Target, the large ribosomal subunit protein uL22 from Bacteria: MEAKAVARYIRMAPRKSRVIVDLIRGKYVDEAMETLRFTGRRAAGPVQKVLASAIANAKVKFDAKVDILYIKEAFVDKGPTLRRFMPRAMGRATRINKMTSHITVVVAERQ
Starting design, a nanobody numbered sequentially along its chain: EVQLVESGGGLVQPGGSLRLSCAASDYTSSISTTGWYRQAPGKGREFVAAILRAGLTFYADSVKGRFTISRDNSKNTVYLQMNSLRAEDTAVYYCAASLRRNRNKDYWGQGTQVTVSS

This is the structural model for those sequences.
């Protein structure tokens, strides 16, 4: 029995998000939350929200015992790159590229 | 080794409020999760709410928006604030905790009766 949550279109480069999910993969969810709370990295916020959603989904789906929930899978997919233009003098525009991420967390009970 | 003592139960009218307390010998060193469960006559024990060591909270759908779980580490106490009480909330309420070193073993309090009646 497992539960999943996904956050899409997070305004963060996939590499930065992957650093955070690598810290928590395989941990019990309560330990992972502590790790995320105290890391101080900007990418930790979105990962905390996805993990909280995955835990809530596990409680709904199979009445999970949170004490034994662990992060079975955690990964980041590259989302679309958002292109923006900033107007400049003489009719020119500067292209600004902003990467996005899709963050997935899967939790399951550990026996 | 961990002892849990519930208090705050009683008789209350529908729509009323009650605050349950769960005092423990140590909430801050080794506990992974503290929660509230309830058991009505003739029914199995059901989950009500839980709080993780890091402060994240979870609620059964039947109590969302009405009950709030919180923790005061200075008093080694977890609270359940119960508002807008209904007859179907009548049950013995139990506090339970699990330790990080032995997550498959739960520690339970003795229970406190909550009765919602006119």
């Amino acid at each position: 029995m497992e539960a999943k949550a996904v956050a899409r279109y997070i305004r963060m480069a996939p590499r930065k998000s992957r650093v955070i999910v690598d810290l928590i993969r395989g941990k019990y969810v309560d330990e992972a939350m502590e790790t995320l709370r105290f890391t101080g990295r900007r990418a930790a916020g979105p990962v905390q929200k996805v993990l909280a959603s995955a835990i809530a989904n596990a409680k709904v789906k199979f009445d999970a015992k949170v004490d034994i929930l662990y992060i079975k899978e955690a990964f980041v997919d590259k989302g679309p790159t958002l292109r923006r233009f900033m107007p400049r003098a003489m009719g020119r525009a500067t292209r600004i590229n902003k990467m996005t991420s899709h963050i997935t967390v899967v939790v399951a009970e550990r026996q | 080794e961990v002892q849990l003592v519930e208090s705050g139960g009683g008789l209350v009218q529908p729509g009323g409020s009650l605050r349950l307390s769960c005092a423990a010998s140590d909430y801050t060193s080794s506990i992974s999760t503290t929660g509230w469960y309830r058991q009505a006559p003739g029914k199995g024990r059901e989950f009500v709410a839980a709080i993780l060591r890091a402060g994240l909270t979870f609620y059964a759908d039947s109590v969302k928006g009405r009950f709030t779980i919180s923790r005061d580490n200075s008093k080694n106490t977890v609270y359940l604030q119960m508002n807008s009480l209904r007859a179907e909330d009548t049950a013995v309420y139990y506090c339970a905790a699990s330790l990080r070193r032995n997550r498959n073993k739960d520690y339970w309090g003795q229970g406190t009766q909550v009765t919602v009646s006119s």
Every structure, contact and outcome described here is a computed prediction, not a laboratory measurement.

### L56K with R103Q

This design changes Leu56 in CDR2 to lysine and Arg103 in CDR3 to glutamine. The result is a large predicted loss against the starting design, which stays the current lead. In that lead, the binder's Leu56 rests against the target's Met33 and Ala52, while Arg103 forms salt bridges with Asp30 and Glu31, hydrogen-bonds to the backbone of Asp67 and lies against Tyr28. The model with both changes has no reliable placement, so there are no new contacts to read. Glutamine carries no charge to pair with the two acids, which may contribute, but the changes arrive together and neither can be blamed alone.

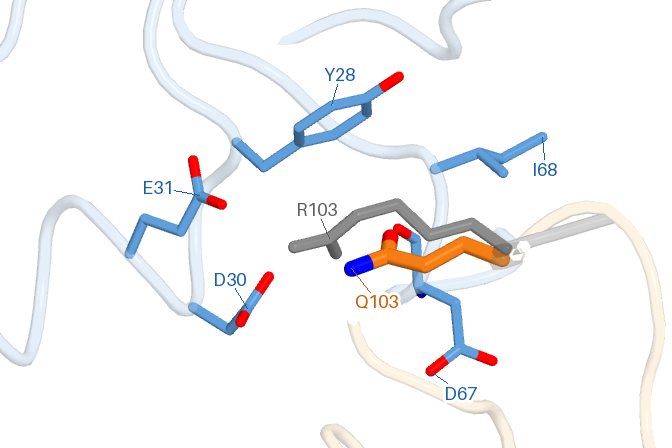
R103Q, laid onto the earlier design's pose, near target residues Tyr28, Asp30, Glu31, Asp67 and Ile68; the old side chain is gray, the new one orange and the target blue. These views use one predicted model apiece and draw its polar contacts as dashes; the text counts only contacts that most of the models share.

### S32A

Here Ser32 in CDR1 becomes alanine. There is no predicted change to speak of, and the current lead is kept. Ser32 hydrogen-bonds to the target's Asp67; Ala32 cannot, and makes only slight contact with Asp30 and Asp67. Losing the bond at so little predicted cost suggests that it adds little to this interface.

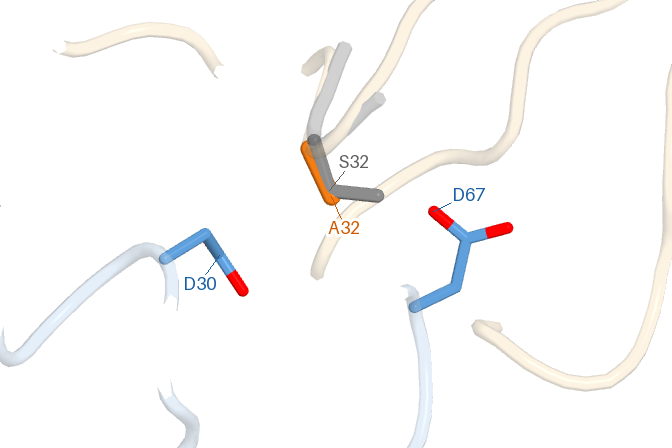
S32A beside target residues Asp30 and Asp67.

### L56F with D106R

Two changes come together: Leu56 in CDR2 becomes phenylalanine, and Asp106 in CDR3 becomes arginine. The pair brings a clear predicted gain and becomes the current lead. Phe56 keeps the contact with the target's Met33 but gives up the one with Ala52. At 106, the aspartate pairs with Lys65 while sitting close to the like-charged Asp67; the arginine instead forms a salt bridge with Asp67. The binder's Leu52 also picks up contact with Met33. Replacing a repulsion with an attraction is a plausible source of the gain, though this design does not separate the two changes.

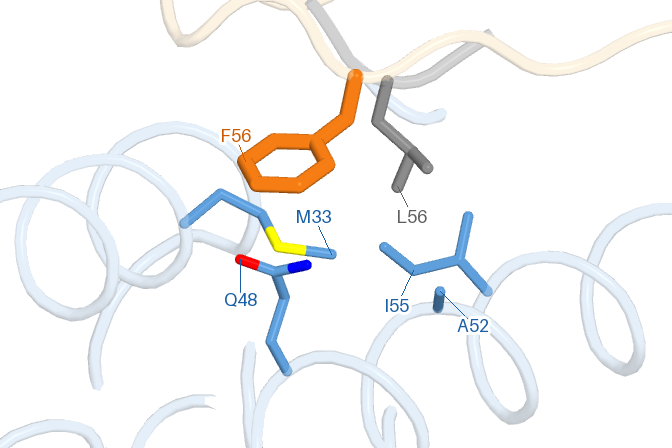
L56F near target residues Met33, Gln48, Ala52 and Ile55.

### N104E

Asn104 in CDR3 is changed to glutamate. The prediction is essentially level with the current lead, which does not move. Asn104 lies at the margin of the interface, lightly touching the target's Ile68 and Gln111. Glu104 touches the same two residues and adds Arg110, just as lightly. An acid near an arginine could be favorable, but the contact is probably too slight to matter.

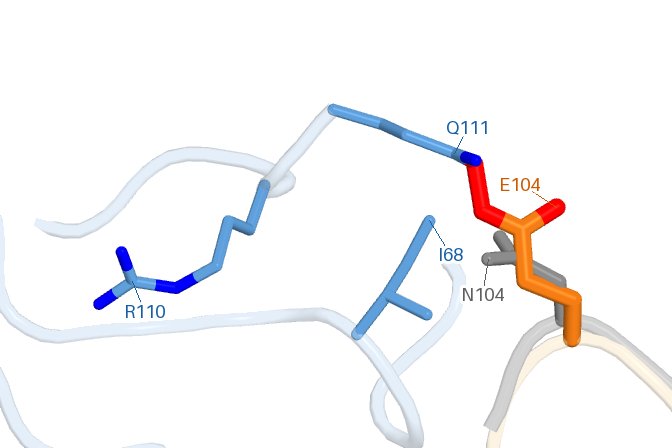
N104E near target residues Ile68, Arg110 and Gln111.

### S32D

Position 32 in CDR1 changes again, this time from serine to aspartate. The outcome is a large predicted loss, and the current lead stands. In that lead, Ser32 has only slight contact with the target's Asp30 and Asp67. With Asp32, the model no longer settles on a dependable placement. A likely reason is charge: the new acid would face two acids on the target, a problem that neither serine nor alanine poses.

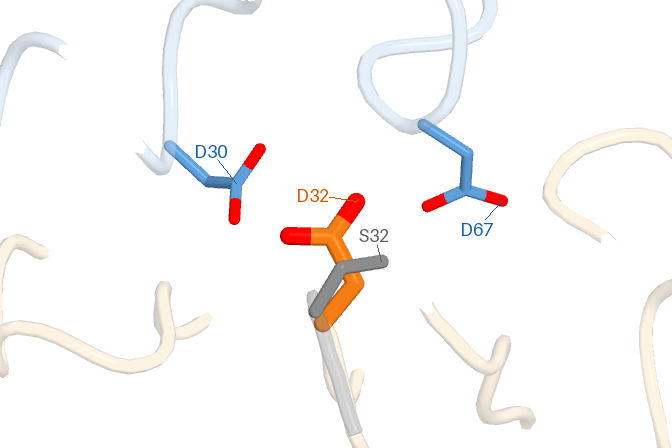
S32D facing target residues Asp30 and Asp67.

### T33V

Thr33 in CDR1 becomes valine, and the design shows a clear predicted gain, so the change is carried forward into a new current lead. The threonine's hydrogen bond to the target's Asp67 disappears, and Val33 lies against Val66 instead. The binder's Arg103 also gives up some side-chain contact with Asp67. The gain comes despite these losses, perhaps because a nonpolar side chain is better matched to Val66 than a polar one.

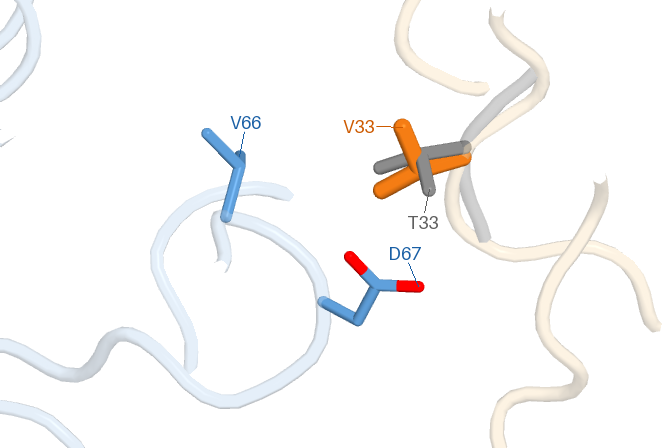
T33V near target residues Val66 and Asp67.

### L52F

Leu52 in CDR2 is replaced by the larger, aromatic phenylalanine. The two designs come out about even, and the current lead keeps its leucine. Leu52 touches the target's Asp30 and Met33; Phe52 touches both and also reaches Val29, Ile55 and Val66. Meanwhile the binder's Ala54 loses its contact with Met33. The wider contact would suggest an improvement, so the contacts alone do not explain the level result.

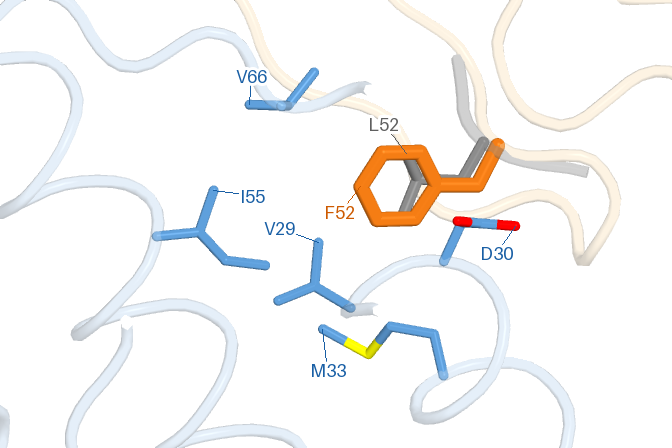
L52F among target residues Val29, Asp30, Met33, Ile55 and Val66.

### R103F

In this design, Arg103 in CDR3 becomes phenylalanine, with nothing else altered. It suffers a large predicted loss, and the current lead is unchanged. The arginine bridges the target's Asp30 and Glu31, hydrogen-bonds to the backbone of Asp67 and rests against Tyr28. With phenylalanine, no trustworthy binding arrangement emerges. The aromatic ring might still suit Tyr28, but it has no positive charge to offer the two acids, which probably matters more.

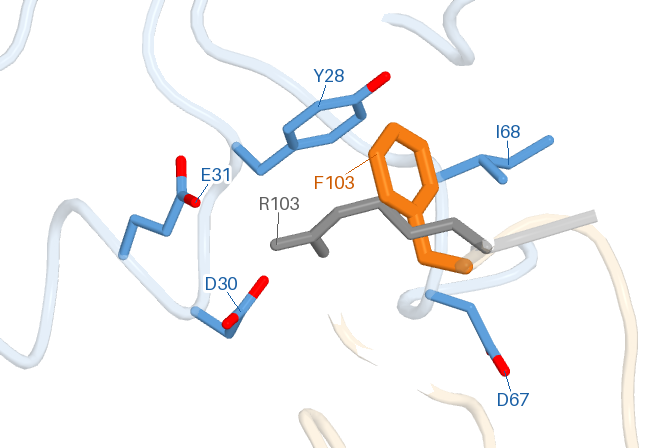
R103F, laid onto the earlier design's pose, near target residues Tyr28, Asp30, Glu31, Asp67 and Ile68.

### G55M with R103Y

Gly55 in CDR2 becomes methionine while Arg103 in CDR3 becomes tyrosine. Together they give a large predicted loss, and neither is carried forward. Gly55 has only a faint contact with the target's Arg37, whereas Arg103 holds its salt bridges to Asp30 and Glu31 and its hydrogen bond to the backbone of Asp67. The changed design lacks a reliable pose. Tyrosine is polar but uncharged, so losing the acid pairing is a reasonable suspect; what methionine contributes remains unknown.

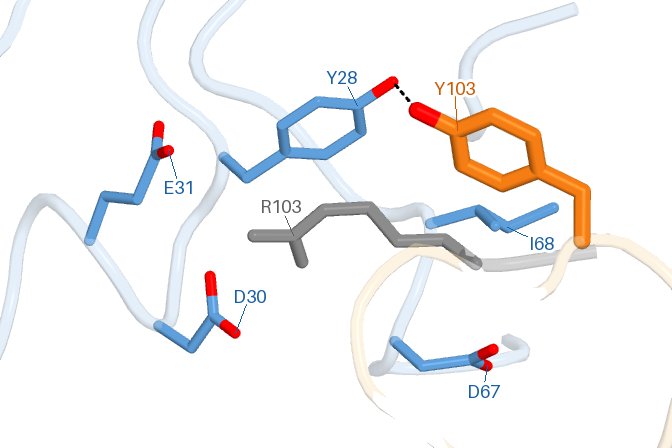
R103Y near target residues Tyr28, Asp30, Glu31, Asp67 and Ile68.

### F58L

Phe58 in CDR2 is changed to leucine. This is a clear predicted gain, and Leu58 enters the current lead. Phe58 touches the target's Ile55; the smaller Leu58 keeps that contact and adds Val66. Nearby, the binder's Phe56 exchanges contact with Gln48 for contact with Ala52. A compact aliphatic side chain seems well suited to these aliphatic neighbors, and the shift at Phe56 may also help.

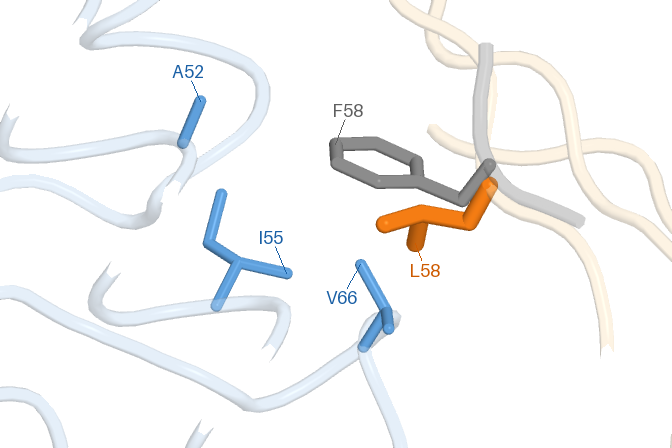
F58L near target residues Ala52, Ile55 and Val66.

### R53N with R103N

Two arginines become asparagines, Arg53 in CDR2 and Arg103 in CDR3. The predicted loss is large, and the current lead remains in place. Arg53 forms a salt bridge with the target's Glu34, and Arg103 forms two more with Asp30 and Glu31. The double change leaves no well-defined pose. Asparagine is polar but neutral, so the design gives up positive charge opposite three acids; how much each position contributes is not resolved.

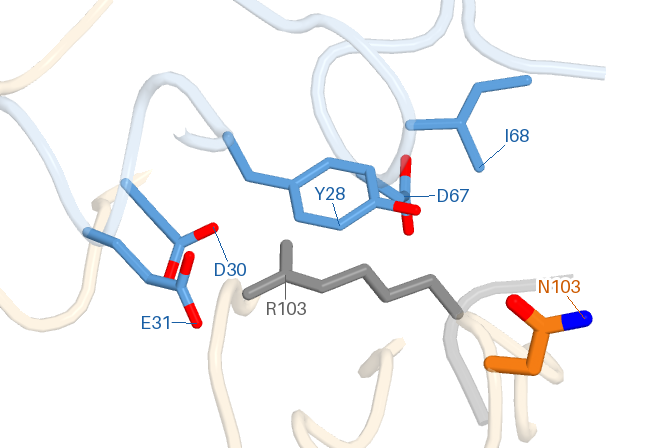
R103N, laid onto the earlier design's pose, near target residues Tyr28, Asp30, Glu31, Asp67 and Ile68.

### R106D

Arg106 in CDR3 is returned to aspartate, with the rest of the current lead intact. The design takes a large predicted loss, so arginine stays. Arg106 pairs with the target's Asp67, while Asp106 pairs with Lys65 instead. One salt bridge replaces another, so a simple tally does not account for the drop. The likelier issue is the negative charge brought back near Asp67. This single change also indicates that Arg106 matters in its own right, which its earlier arrival alongside L56F could not show.

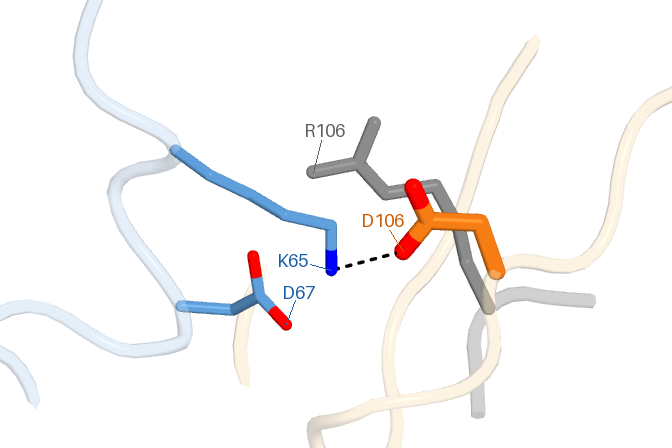
R106D between target residues Lys65 and Asp67.

### L52Y with R103L

Leu52 in CDR2 becomes tyrosine, and Arg103 in CDR3 becomes leucine. A large predicted loss follows, leaving the current lead as it is. Leu52 sits against the target's Asp30 and Met33, and Arg103 makes its salt bridges with Asp30 and Glu31. Neither new side chain can be placed with confidence. Leucine cannot replace the arginine's charge, which may explain much of the loss, but the effect of Tyr52 is not isolated.

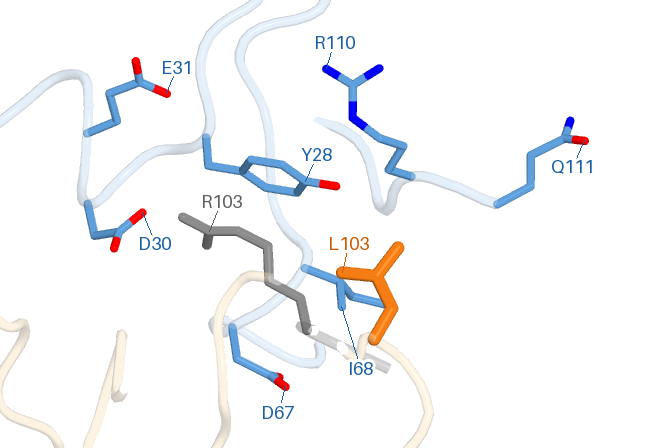
R103L near target residues Tyr28, Asp30, Glu31, Asp67, Ile68, Arg110 and Gln111.

### L58K with R103Y

Leu58 in CDR2 becomes lysine, and Arg103 in CDR3 becomes tyrosine. Again the predicted loss is large, and both original residues are retained. Leu58 lies against the target's Ile55 and Val66, a nonpolar setting where a charged lysine looks out of place. Arg103 provides the pairing with Asp30 and Glu31 that tyrosine cannot. Either change could plausibly do harm, but with no reliable pose and no separation of the two, their shares stay open.

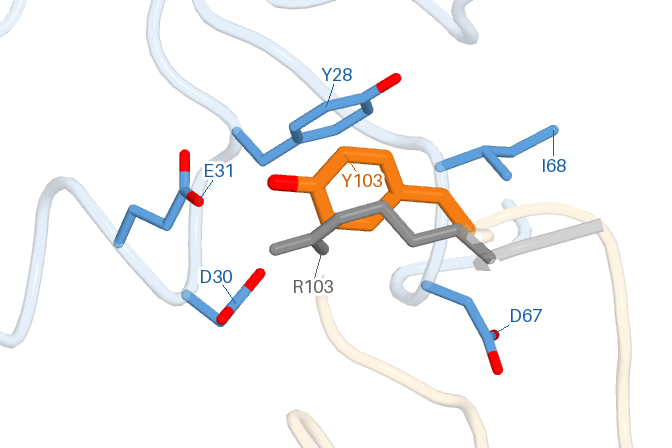
R103Y, laid onto the earlier design's pose, near target residues Tyr28, Asp30, Glu31, Asp67 and Ile68.

### R100H

Arg100 in CDR3 is changed to histidine. The design shows a large predicted loss, and the current lead holds. Arg100 forms salt bridges with the target's Asp30 and Glu34, both on a helix. His100 forms neither and only grazes Glu31; the binder's Val33 also loses its contact with Val66. Histidine is mostly uncharged at neutral pH, so it is probably a poor stand-in for arginine beside these acids.

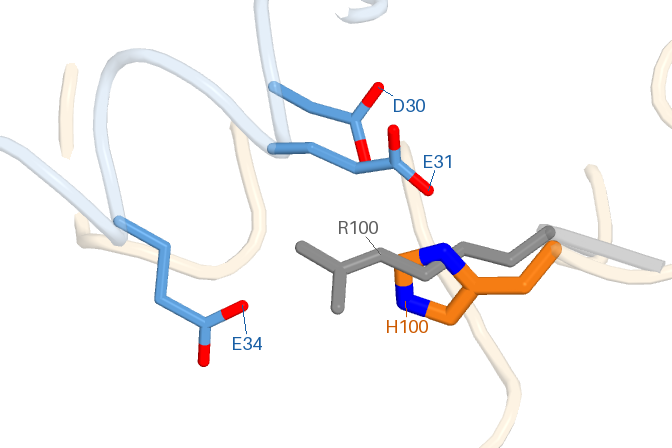
R100H near target residues Asp30, Glu31 and Glu34.

### R103P

Arg103 in CDR3 becomes proline, on its own. This too is a large predicted loss, and the arginine is kept. Its salt bridges to the target's Asp30 and Glu31, its hydrogen bond to the backbone of Asp67 and its contact with Tyr28 have no dependable replacement in the model. Proline has neither charge nor a polar side chain, so it cannot be expected to restore the pairing.

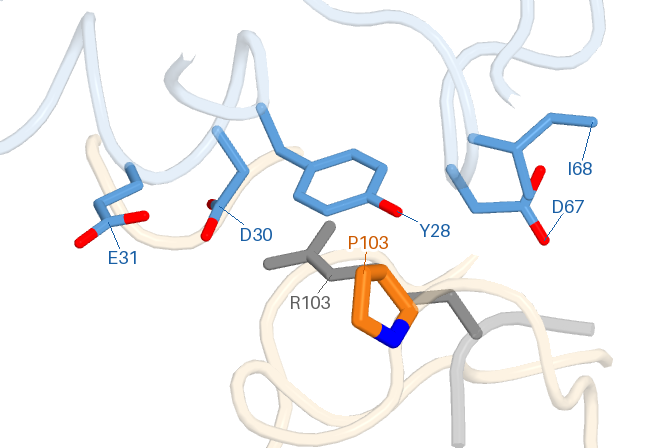
R103P near target residues Tyr28, Asp30, Glu31, Asp67 and Ile68.

### L58Y

Leu58 in CDR2 is changed to tyrosine. The design shows a plain predicted loss, and the current lead keeps leucine. Tyr58 retains contact with the target's Val66 but trades Ile55 for Lys59. The polar hydroxyl is probably less at home than leucine in this aliphatic patch.

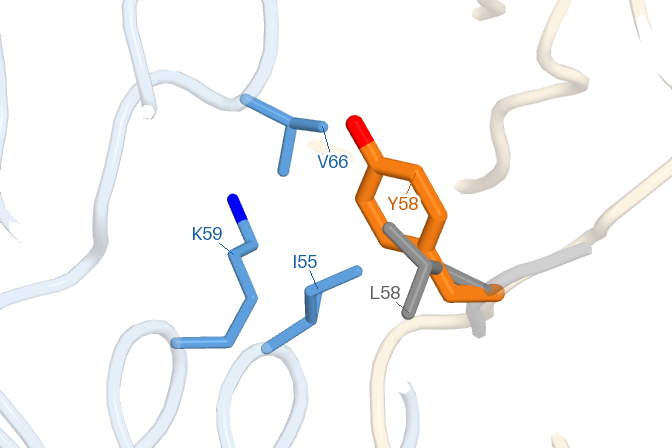
L58Y near target residues Ile55, Lys59 and Val66.

### V33M

Val33 in CDR1 becomes methionine. No meaningful predicted change results, so the current lead stays as it is. Val33 lies against the target's Val66, while Met33 of the binder has only light contact with Val66 and Asp67. Both side chains are nonpolar, which may be why the weaker contact costs so little.

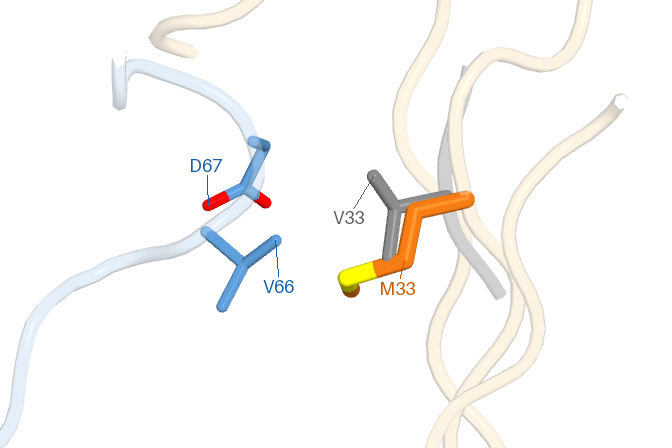
V33M near target residues Val66 and Asp67.

### What this target wants from a binder

The overall best is the design carrying L56F, D106R, T33V and F58L, a large predicted gain over the start: EVQLVESGGGLVQPGGSLRLSCAASDYTSSISVTGWYRQAPGKGREFVAAILRAGFTLYADSVKGRFTISRDNSKNTVYLQMNSLRAEDTAVYYCAASLRRNRNKRYWGQGTQVTVSS

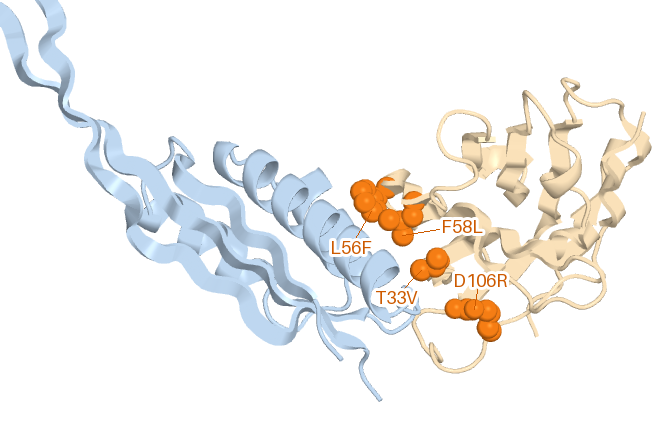
The whole final complex, with the target pale blue, the binder pale orange and the side chains that differ from the start shown as orange spheres.

The predictions favor positive charge in CDR3, facing the target's acids. Arg103 is the clearest case: phenylalanine and proline each bring a large predicted loss alone, and every design with another replacement there fares as badly, though alongside a second change. Arg100 should stay arginine rather than histidine, and Arg106 is strongly preferred to aspartate. Arg53 pairs with Glu34 and is worth keeping, but its own importance is untested.

CDR2 calls for nonpolar side chains against Met33, Ala52, Ile55 and Val66. At 58, leucine is favored over both phenylalanine and tyrosine. At 52, leucine and phenylalanine perform alike. Phe56 belongs to the best design, but its separate benefit is unproven. Lysine at 56 or 58 and tyrosine at 52 look doubtful, though each was tried only with a change at Arg103.

In CDR1, position 33 favors valine over threonine and accepts methionine. Position 32 tolerates serine or alanine, but an acid there should be avoided, as it faces Asp30 and Asp67. Position 104 in CDR3 sits at the edge and seems to matter little. Overall, the predictions favor keeping the arginines opposite the acids, keeping the CDR2 contacts nonpolar, and adding no negative charge near Asp67.